User: The target is an ArsR family transcriptional regulator.

Target sequence: MVRDSSREEDPPSVGDVLDALADDDARRIVTALSEPKTASDISEECDIPLSTTYRKLELLTDASLLSESTDIRRDGQHTTRYSVSFETVTVSIDEEDDREFEVDFTRPERTRDERLADLWSELREET

Starting antibody Fv: VH: EVQLQQSGAELVRPGASVKLSCTASGFTSSNLNIHWVKQRPEQGLEWIGRIDTGIDDIRYAPKFQDKATITADTSSNTAYLQLSSLTSEDTAVYYCTRPRGSSSYYLLYWGQGTTLTVSS VL: DIQMTQTTSSLSASLGDRVTISCRASQDVEALLNWYQQKPDGTVKLLIYYVDFLDSGVPSRFSGSGSGTDYSLTISNLEQEDIATYFCQQGRLFPYTFGGGTKVEIK

Backbone model:
Amino acid sequence: MVRDSSREEDPPSVGDVLDALADDDARRIVTALSEPKTASDISEECDIPLSTTYRKLELLTDASLLSESTDIRRDGQHTTRYSVSFETVTVSIDEEDDREFEVDFTRPERTRDERLADLWSELREET
Amino acid sequence: EVQLQQSGAELVRPGASVKLSCTASGFTSSNLNIHWVKQRPEQGLEWIGRIDTGIDDIRYAPKFQDKATITADTSSNTAYLQLSSLTSEDTAVYYCTRPRGSSSYYLLYWGQGTTLTVSS
Amino acid sequence: DIQMTQTTSSLSASLGDRVTISCRASQDVEALLNWYQQKPDGTVKLLIYYVDFLDSGVPSRFSGSGSGTDYSLTISNLEQEDIATYFCQQGRLFPYTFGGGTKVEIK
Repeated sequence: MVRDSSREEDPPSVGDVLDALADDDARRIVTALSEPKTASDISEECDIPLSTTYRKLELLTDASLLSESTDIRRDGQHTTRYSVSFETVTVSIDEEDDREFEVDFTRPERTRDERLADLWSELREET
Repeated sequence: EVQLQQSGAELVRPGASVKLSCTASGFTSSNLNIHWVKQRPEQGLEWIGRIDTGIDDIRYAPKFQDKATITADTSSNTAYLQLSSLTSEDTAVYYCTRPRGSSSYYLLYWGQGTTLTVSS
Repeated sequence: DIQMTQTTSSLSASLGDRVTISCRASQDVEALLNWYQQKPDGTVKLLIYYVDFLDSGVPSRFSGSGSGTDYSLTISNLEQEDIATYFCQQGRLFPYTFGGGTKVEIK
């Protein structure tokens, strides 16, 4: 089953985004996510302790910089895969809204293969 | 502010059923991710199960599979724990609790607990 | 299921003491190990999540450590308000499971 992380919620604050990107370990994690990976994979590949990895993944997800896909199997095992949810992050001052900082994301497009894989995974969970 | 408010104490007879409630407020998401935890006197905490409406998943600990039914009403932000065929073993405090999000593997917000007493 | 064991069910210590509470899992919990404090009135609060991160507002005298199957919670300078029962919990696998608890009392 795929968690729908594109669901409309309050946008992350500029502070949350900047705090996440200022963190060295968090940036290393983003760089390592050329494809969806689990926290264990990330911890091993980045040489970051697993507890720290979970904390940084939470930081990044709260800033809307990562998407999550969680599979909970019949045996109770959780498997969450993280992927980068943006191509660019733009921080600007909005000239029309009292010059407040704002953050805008551009998102990577999903390929046909990725959309099909999501559909197959979703169908398998329902059966 | 974030809160989980549980229903009041219950005194019931053996063989009956009871339905406990847990109402969430102060959360930004309309999804409910509510776990239920049992604590008998002088015993530890036992995880009963969880409903997560964001991923349409309900899970029970095997021990509670035939005892407990967890449901939710997202329009009222309320989760329910129904316990059936009550015995003295069901006398306990029942907590509802919630992680930060669906991918958080810790229980952050806790209700105040509901005391259930099963007595003849 | 993952069994969580706290071998010490209760302990008594003096104010200002350093107290360490152990927790062992029957299999690797992959750093998904959390600690909860239950006050005598029944109130339960998250204390530490993912081994060693303090929840907001938790005093810095609390710390966690461990990996794999062996974990501990340390109170570096025991205070009166720390009288409580402490539970570890694994979040790797449903059903979530808790240790049996360690009750801390002041001599």

Reply: Every structure and binding outcome here is predicted, not measured.

User: The first design swaps E to G at position L:30 and F to E at L:53 (chains numbered sequentially, target residues unprefixed). L:E30 grazes S40, L50 and Y54; L:F53 rests against S51, T52 and R55. Before I order it, is it predicted to hurt binding?

Reply: Yes, predicted binding suffers. L:E53 forms a salt bridge with R55 but leaves S51 and T52. Charge may not replace the ring's coverage, though L:G30 could also contribute.

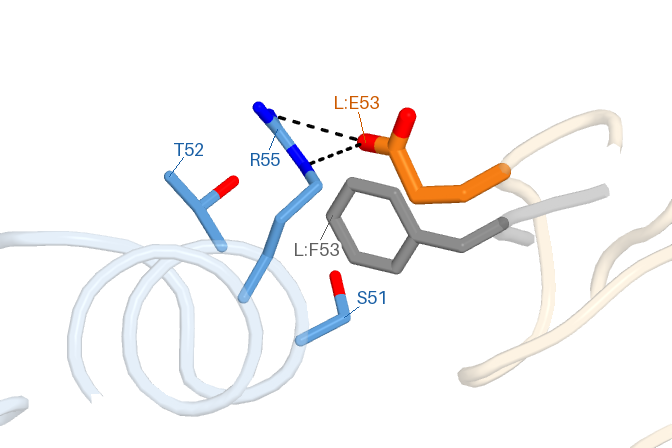
F to E at L:53 beside S51, T52 and R55, with the old side chain gray, the new orange and the target blue. Dashes in these pictures mark polar contacts in a single prediction; a bond that most other predictions lack is treated as absent in the text.

User: In the model, does D to E at L:52, which only brushes S51, tighten or loosen the complex?

Reply: It tightens the modelled complex. L:E52 hydrogen-bonds to S51, probably thanks to its longer reach, and H:S102 gains bonds to R3 and E68. This becomes the parent sequence.

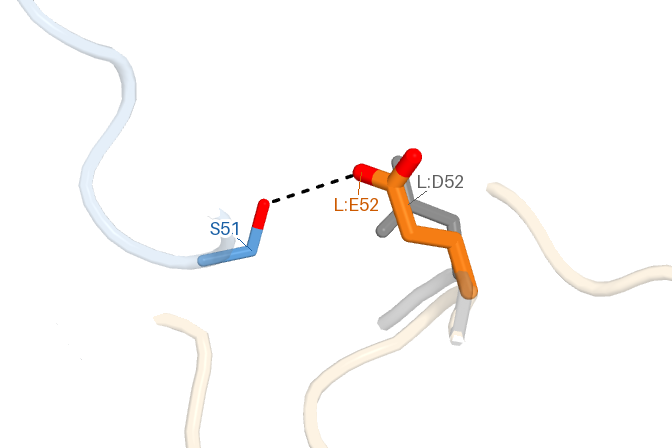
D to E at L:52, near S51.

User: H:G54 skims R3. Categorise G to S there: affinity-enhancing, reducing or neutral.

Reply: Predicted affinity-neutral. Serine merely skims R7 instead, and the loss of the H:R100–D62 salt bridge and H:S102–E68 bond makes little difference. The parent sequence stays.

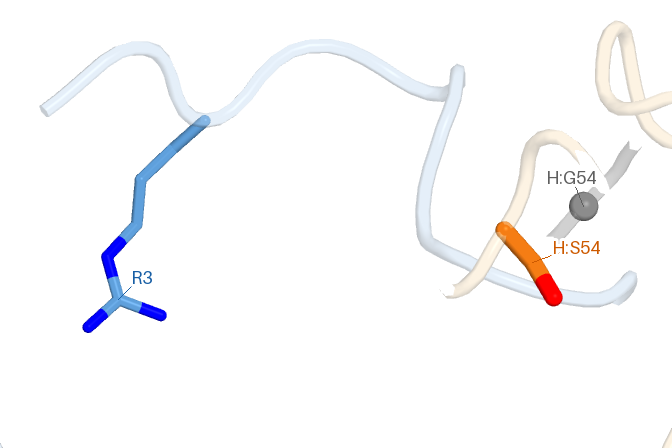
G to S at H:54, with R3.

User: Assume G to S at H:101, which has no steady target contact. Is binding predicted to drop?

Reply: No, it is predicted to stay level. Serine finds no partner either, and H:S102 loses its bonds, suggesting they matter little. The swap is not kept.

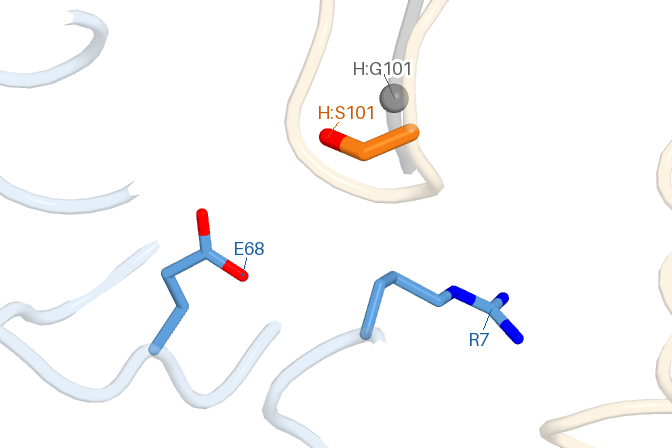
G to S at H:101, with R7 and E68.

User: H:I55 touches M1, and L:V51 touches S51. Do I to K at H:55 and V to T at L:51 together weaken or strengthen the association?

Reply: They are predicted to strengthen it, giving a new parent sequence. The pose shifts: H:K55 pairs with acidic E68, L:T51 eases off S51, and L:E30 meets L50 and hydrogen-bonds to Y54. The charge pairing may help, but neither swap is isolated.

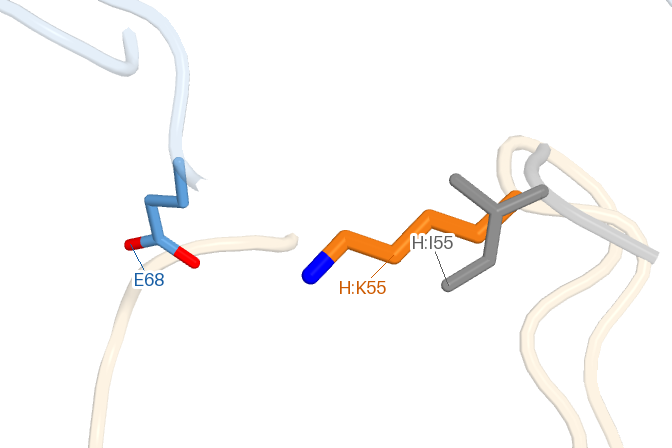
I to K at H:55 near E68, with the old binder laid onto the new pose.

User: H:T53 has no steady contact; L:Y50 lies against Y54, R55 and E58, hydrogen-bonding to E58. With T to S at H:53 and Y to D at L:50, does the binder hold on differently?

Reply: Yes, it loses much of its predicted hold. H:S53 stays uninvolved, while L:D50 puts a negative charge beside E58. Repulsion and the missing ring are plausible causes.

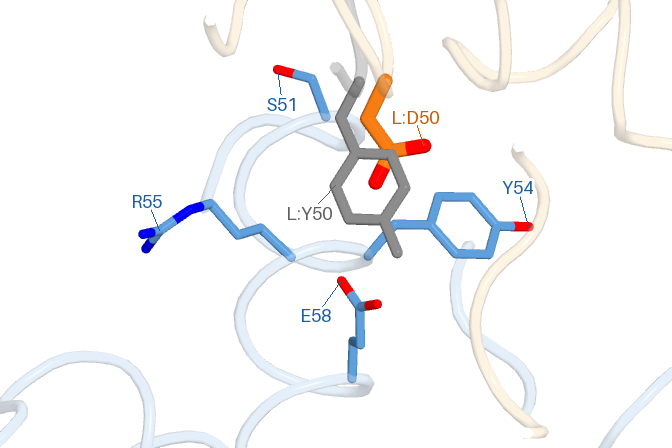
Y to D at L:50, with S51, Y54, R55 and E58.

User: Before I order T to G at the uninvolved H:53 with S to H at H:103, which touches T61, would they hurt binding?

Reply: No, the prediction is essentially neutral. H:G53 touches nothing steadily; H:H103 keeps T61 and hydrogen-bonds to E68, without net benefit. Neither is kept.

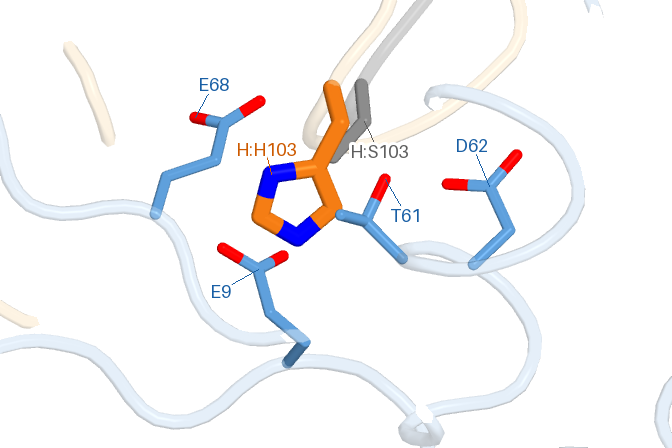
S to H at H:103, with E9, T61, D62 and E68.

User: Does F to G at L:53, the ring against S51, T52 and R55, tighten or loosen the modelled complex?

Reply: It loosens it greatly. Glycine hardly reaches R55, the pose shifts, and the L:Y49–R55 and L:Y50–E58 hydrogen bonds disappear. The ring probably steadies this whole patch.

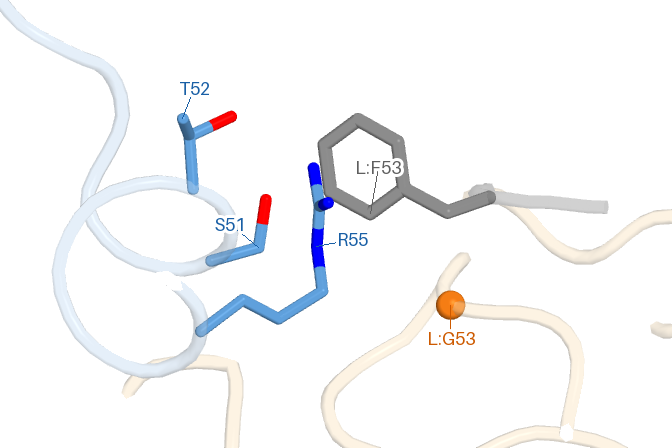
F to G at L:53, with S51, T52 and R55.

User: H:G101 grazes D62, and L:T51 grazes S51. Categorise G to P at H:101 with T back to V at L:51.

Reply: Predicted affinity-reducing. Valine settles against S51 again, but proline has no steady contact, the pose moves and H:S104 loses its bond to E58. Proline may constrain CDR-H3 awkwardly, though either swap could be responsible.

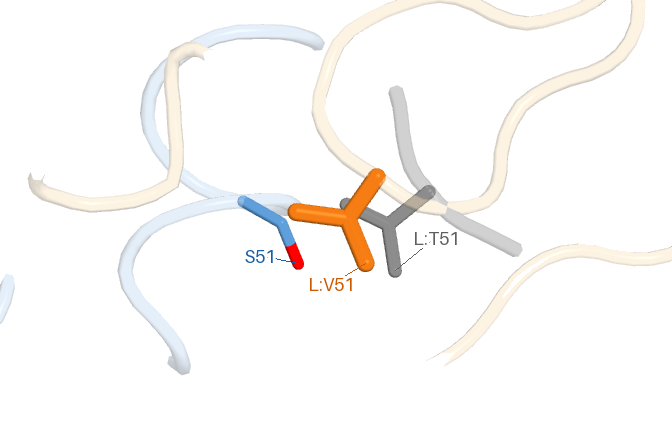
T to V at L:51, beside S51.

User: H:Y106 hydrogen-bonds to E58, and L:L32 leans on Y54. Assume Y to W at H:106 and L to G at L:32. Is binding predicted to drop?

Reply: Yes, it is predicted to drop sharply. No reliable pose emerges, so contacts cannot explain why. Removing the leucine's support or crowding E58 with tryptophan are only guesses.

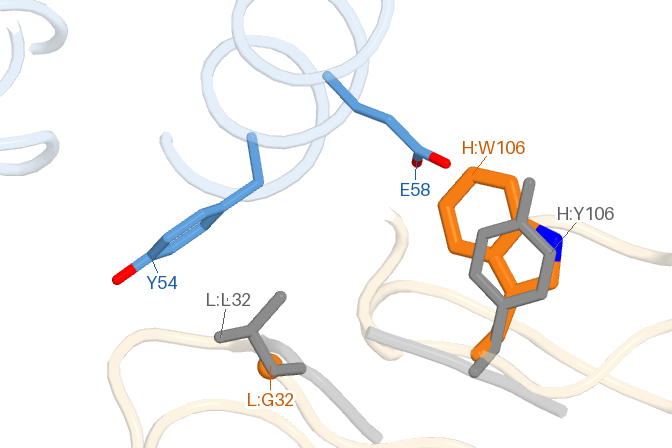
Y to W at H:106 and L to G at L:32, with Y54 and E58.

User: H:S102 now lacks a steady partner, and H:Y105 hydrogen-bonds to Y82. Do S to P at H:102 and Y to R at H:105 weaken or strengthen the association?

Reply: They strengthen it in the prediction and enter the parent sequence. H:P102 nestles against E9 and D62, H:R105 keeps the Y82 bond, and H:S103 gains hydrogen bonds to D62. Proline may shape the loop and arginine may suit the acidic surroundings; their shares are unknown.

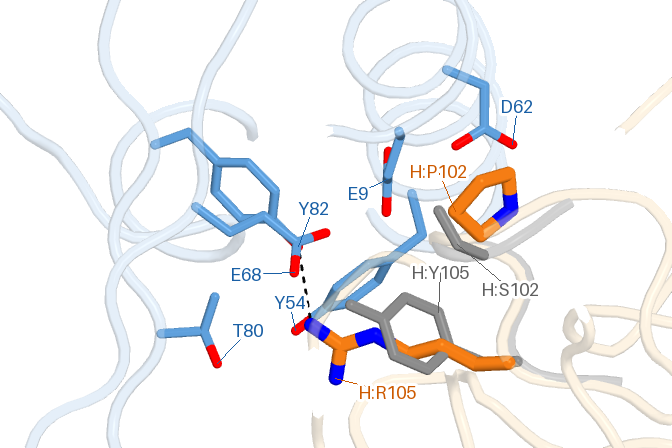
Y to R at H:105 and S to P at H:102, with E9, Y54, D62, E68, T80 and Y82.

User: H:G54 now brushes R7, E8 and E9; H:Y106 bonds to E58. With G to Y at H:54 and Y to H at H:106, does the hold change?

Reply: Not really; the predicted hold is as before. The new tyrosine brushes the same residues and histidine only grazes E58, so that bond may be dispensable. The parent sequence stands.

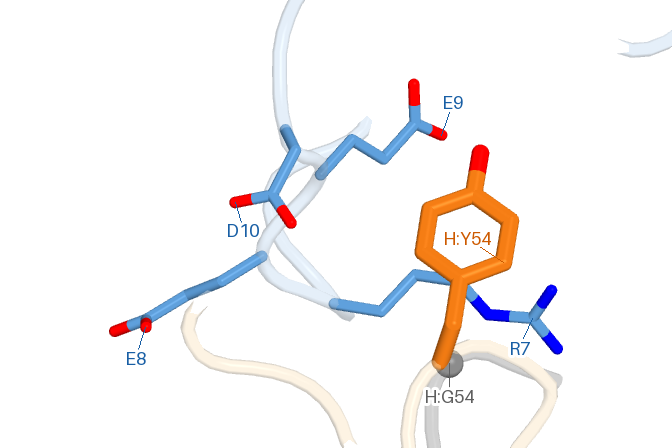
G to Y at H:54, with R7, E8, E9 and D10.

User: Before I order L to F at L:32, against Y54, would it hurt binding?

Reply: Yes, predicted binding suffers badly. Phenylalanine still meets Y54, but the H:R105–Y82, L:A31–L50 and L:E52–S51 contacts are disrupted. The bulkier ring probably pushes its neighbours out of place.

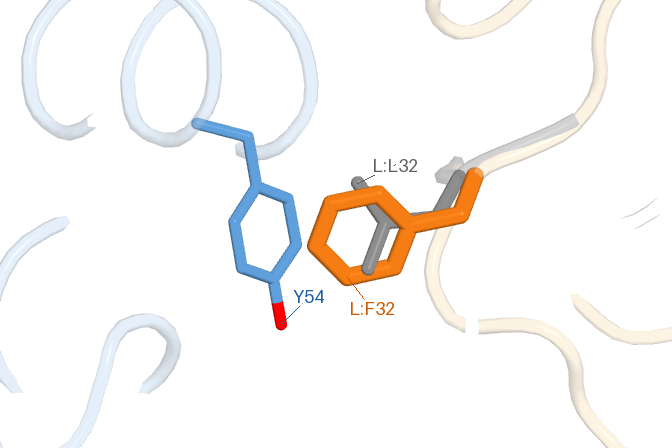
L to F at L:32, beside Y54.

User: H:G101 skims D62, and H:S104 hydrogen-bonds to E58. Do G to M at H:101 and S to T at H:104 tighten or loosen the modelled complex?

Reply: They loosen it greatly. Methionine presses against D62 and threonine keeps the E58 bond, but H:S103 loses its backbone bond to D62 and H:Y106 its packing against E58. Extra bulk at either position may distort the loop.

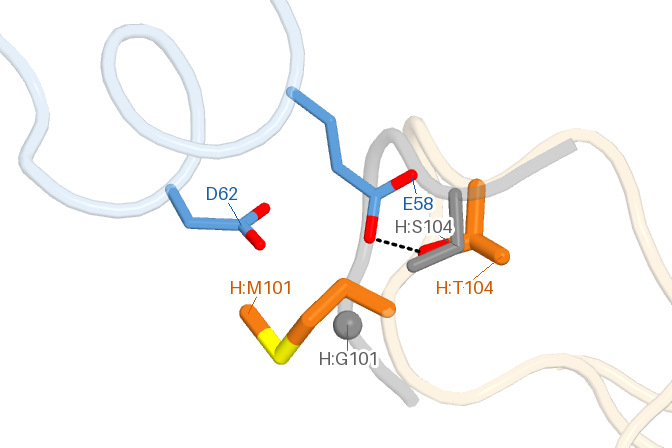
S to T at H:104 and G to M at H:101, with E58 and D62.

User: H:D56 forms a salt bridge with R7; L:L93 grazes Q77 and H78. Categorise D to L at H:56 with L to T at L:93.

Reply: Affinity-neutral, by prediction, and not kept. H:L56 only brushes R3, and L:T93 brushes H78. The lost salt bridge seems to contribute little.

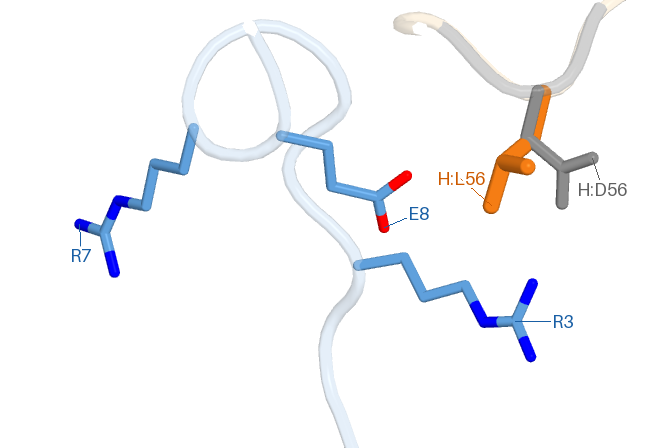
D to L at H:56, with R3, R7 and E8.

User: Assume S to D at H:104, which hydrogen-bonds to E58. Is binding predicted to drop?

Reply: Yes, it is predicted to drop steeply. Aspartate sits close to both E58 and D62, likely trading a hydrogen bond for repulsion.

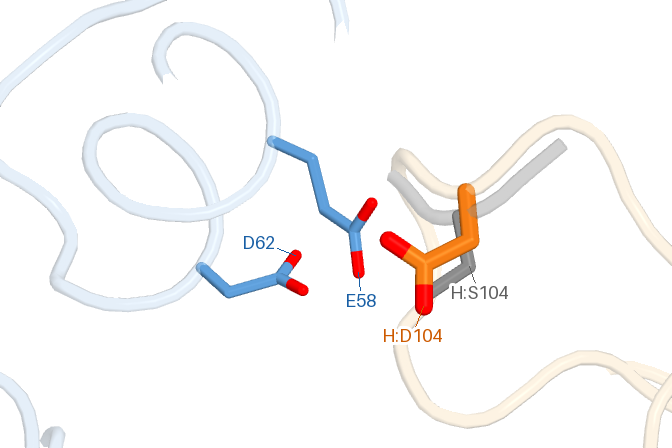
S to D at H:104, with E58 and D62.

User: Which design comes out best, and what does this target want?

Reply: The best carries D to E at L:52, V to T at L:51, I to K at H:55, S to P at H:102 and Y to R at H:105. It is predicted to bind far better than the start, with a confidently modelled interface.

Its sequence: VH: EVQLQQSGAELVRPGASVKLSCTASGFTSSNLNIHWVKQRPEQGLEWIGRIDTGKDDIRYAPKFQDKATITADTSSNTAYLQLSSLTSEDTAVYYCTRPRGPSSRYLLYWGQGTTLTVSS VL: DIQMTQTTSSLSASLGDRVTISCRASQDVEALLNWYQQKPDGTVKLLIYYTEFLDSGVPSRFSGSGSGTDYSLTISNLEQEDIATYFCQQGRLFPYTFGGGTKVEIK

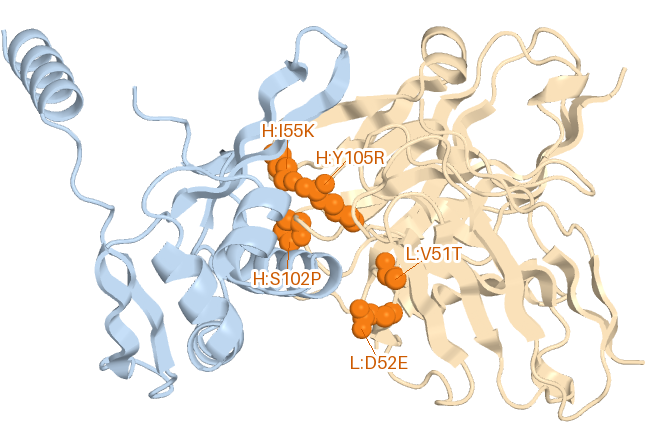
The final complex, target pale blue and binder pale orange, with changed side chains as orange spheres.

The predictions favor covering the target helix from L50 to D62. Its S51 to R55 stretch suits aromatic rings at L:50 and L:53, leucine rather than phenylalanine at L:32, and glutamate at L:52 to reach S51. Acidic E58 and D62 suit small, neutral hydrogen-bond donors at H:103 and H:104, with glycine at H:101. Proline at H:102 with arginine at H:105 is favored as a pair, as is lysine at H:55 with threonine at L:51. H:53, H:54, H:56 and L:93 appear more tolerant.

The predictions argue against acids near E58 and D62, stripping the light-chain rings, and extra bulk at L:32 or at H:101 and H:104 together.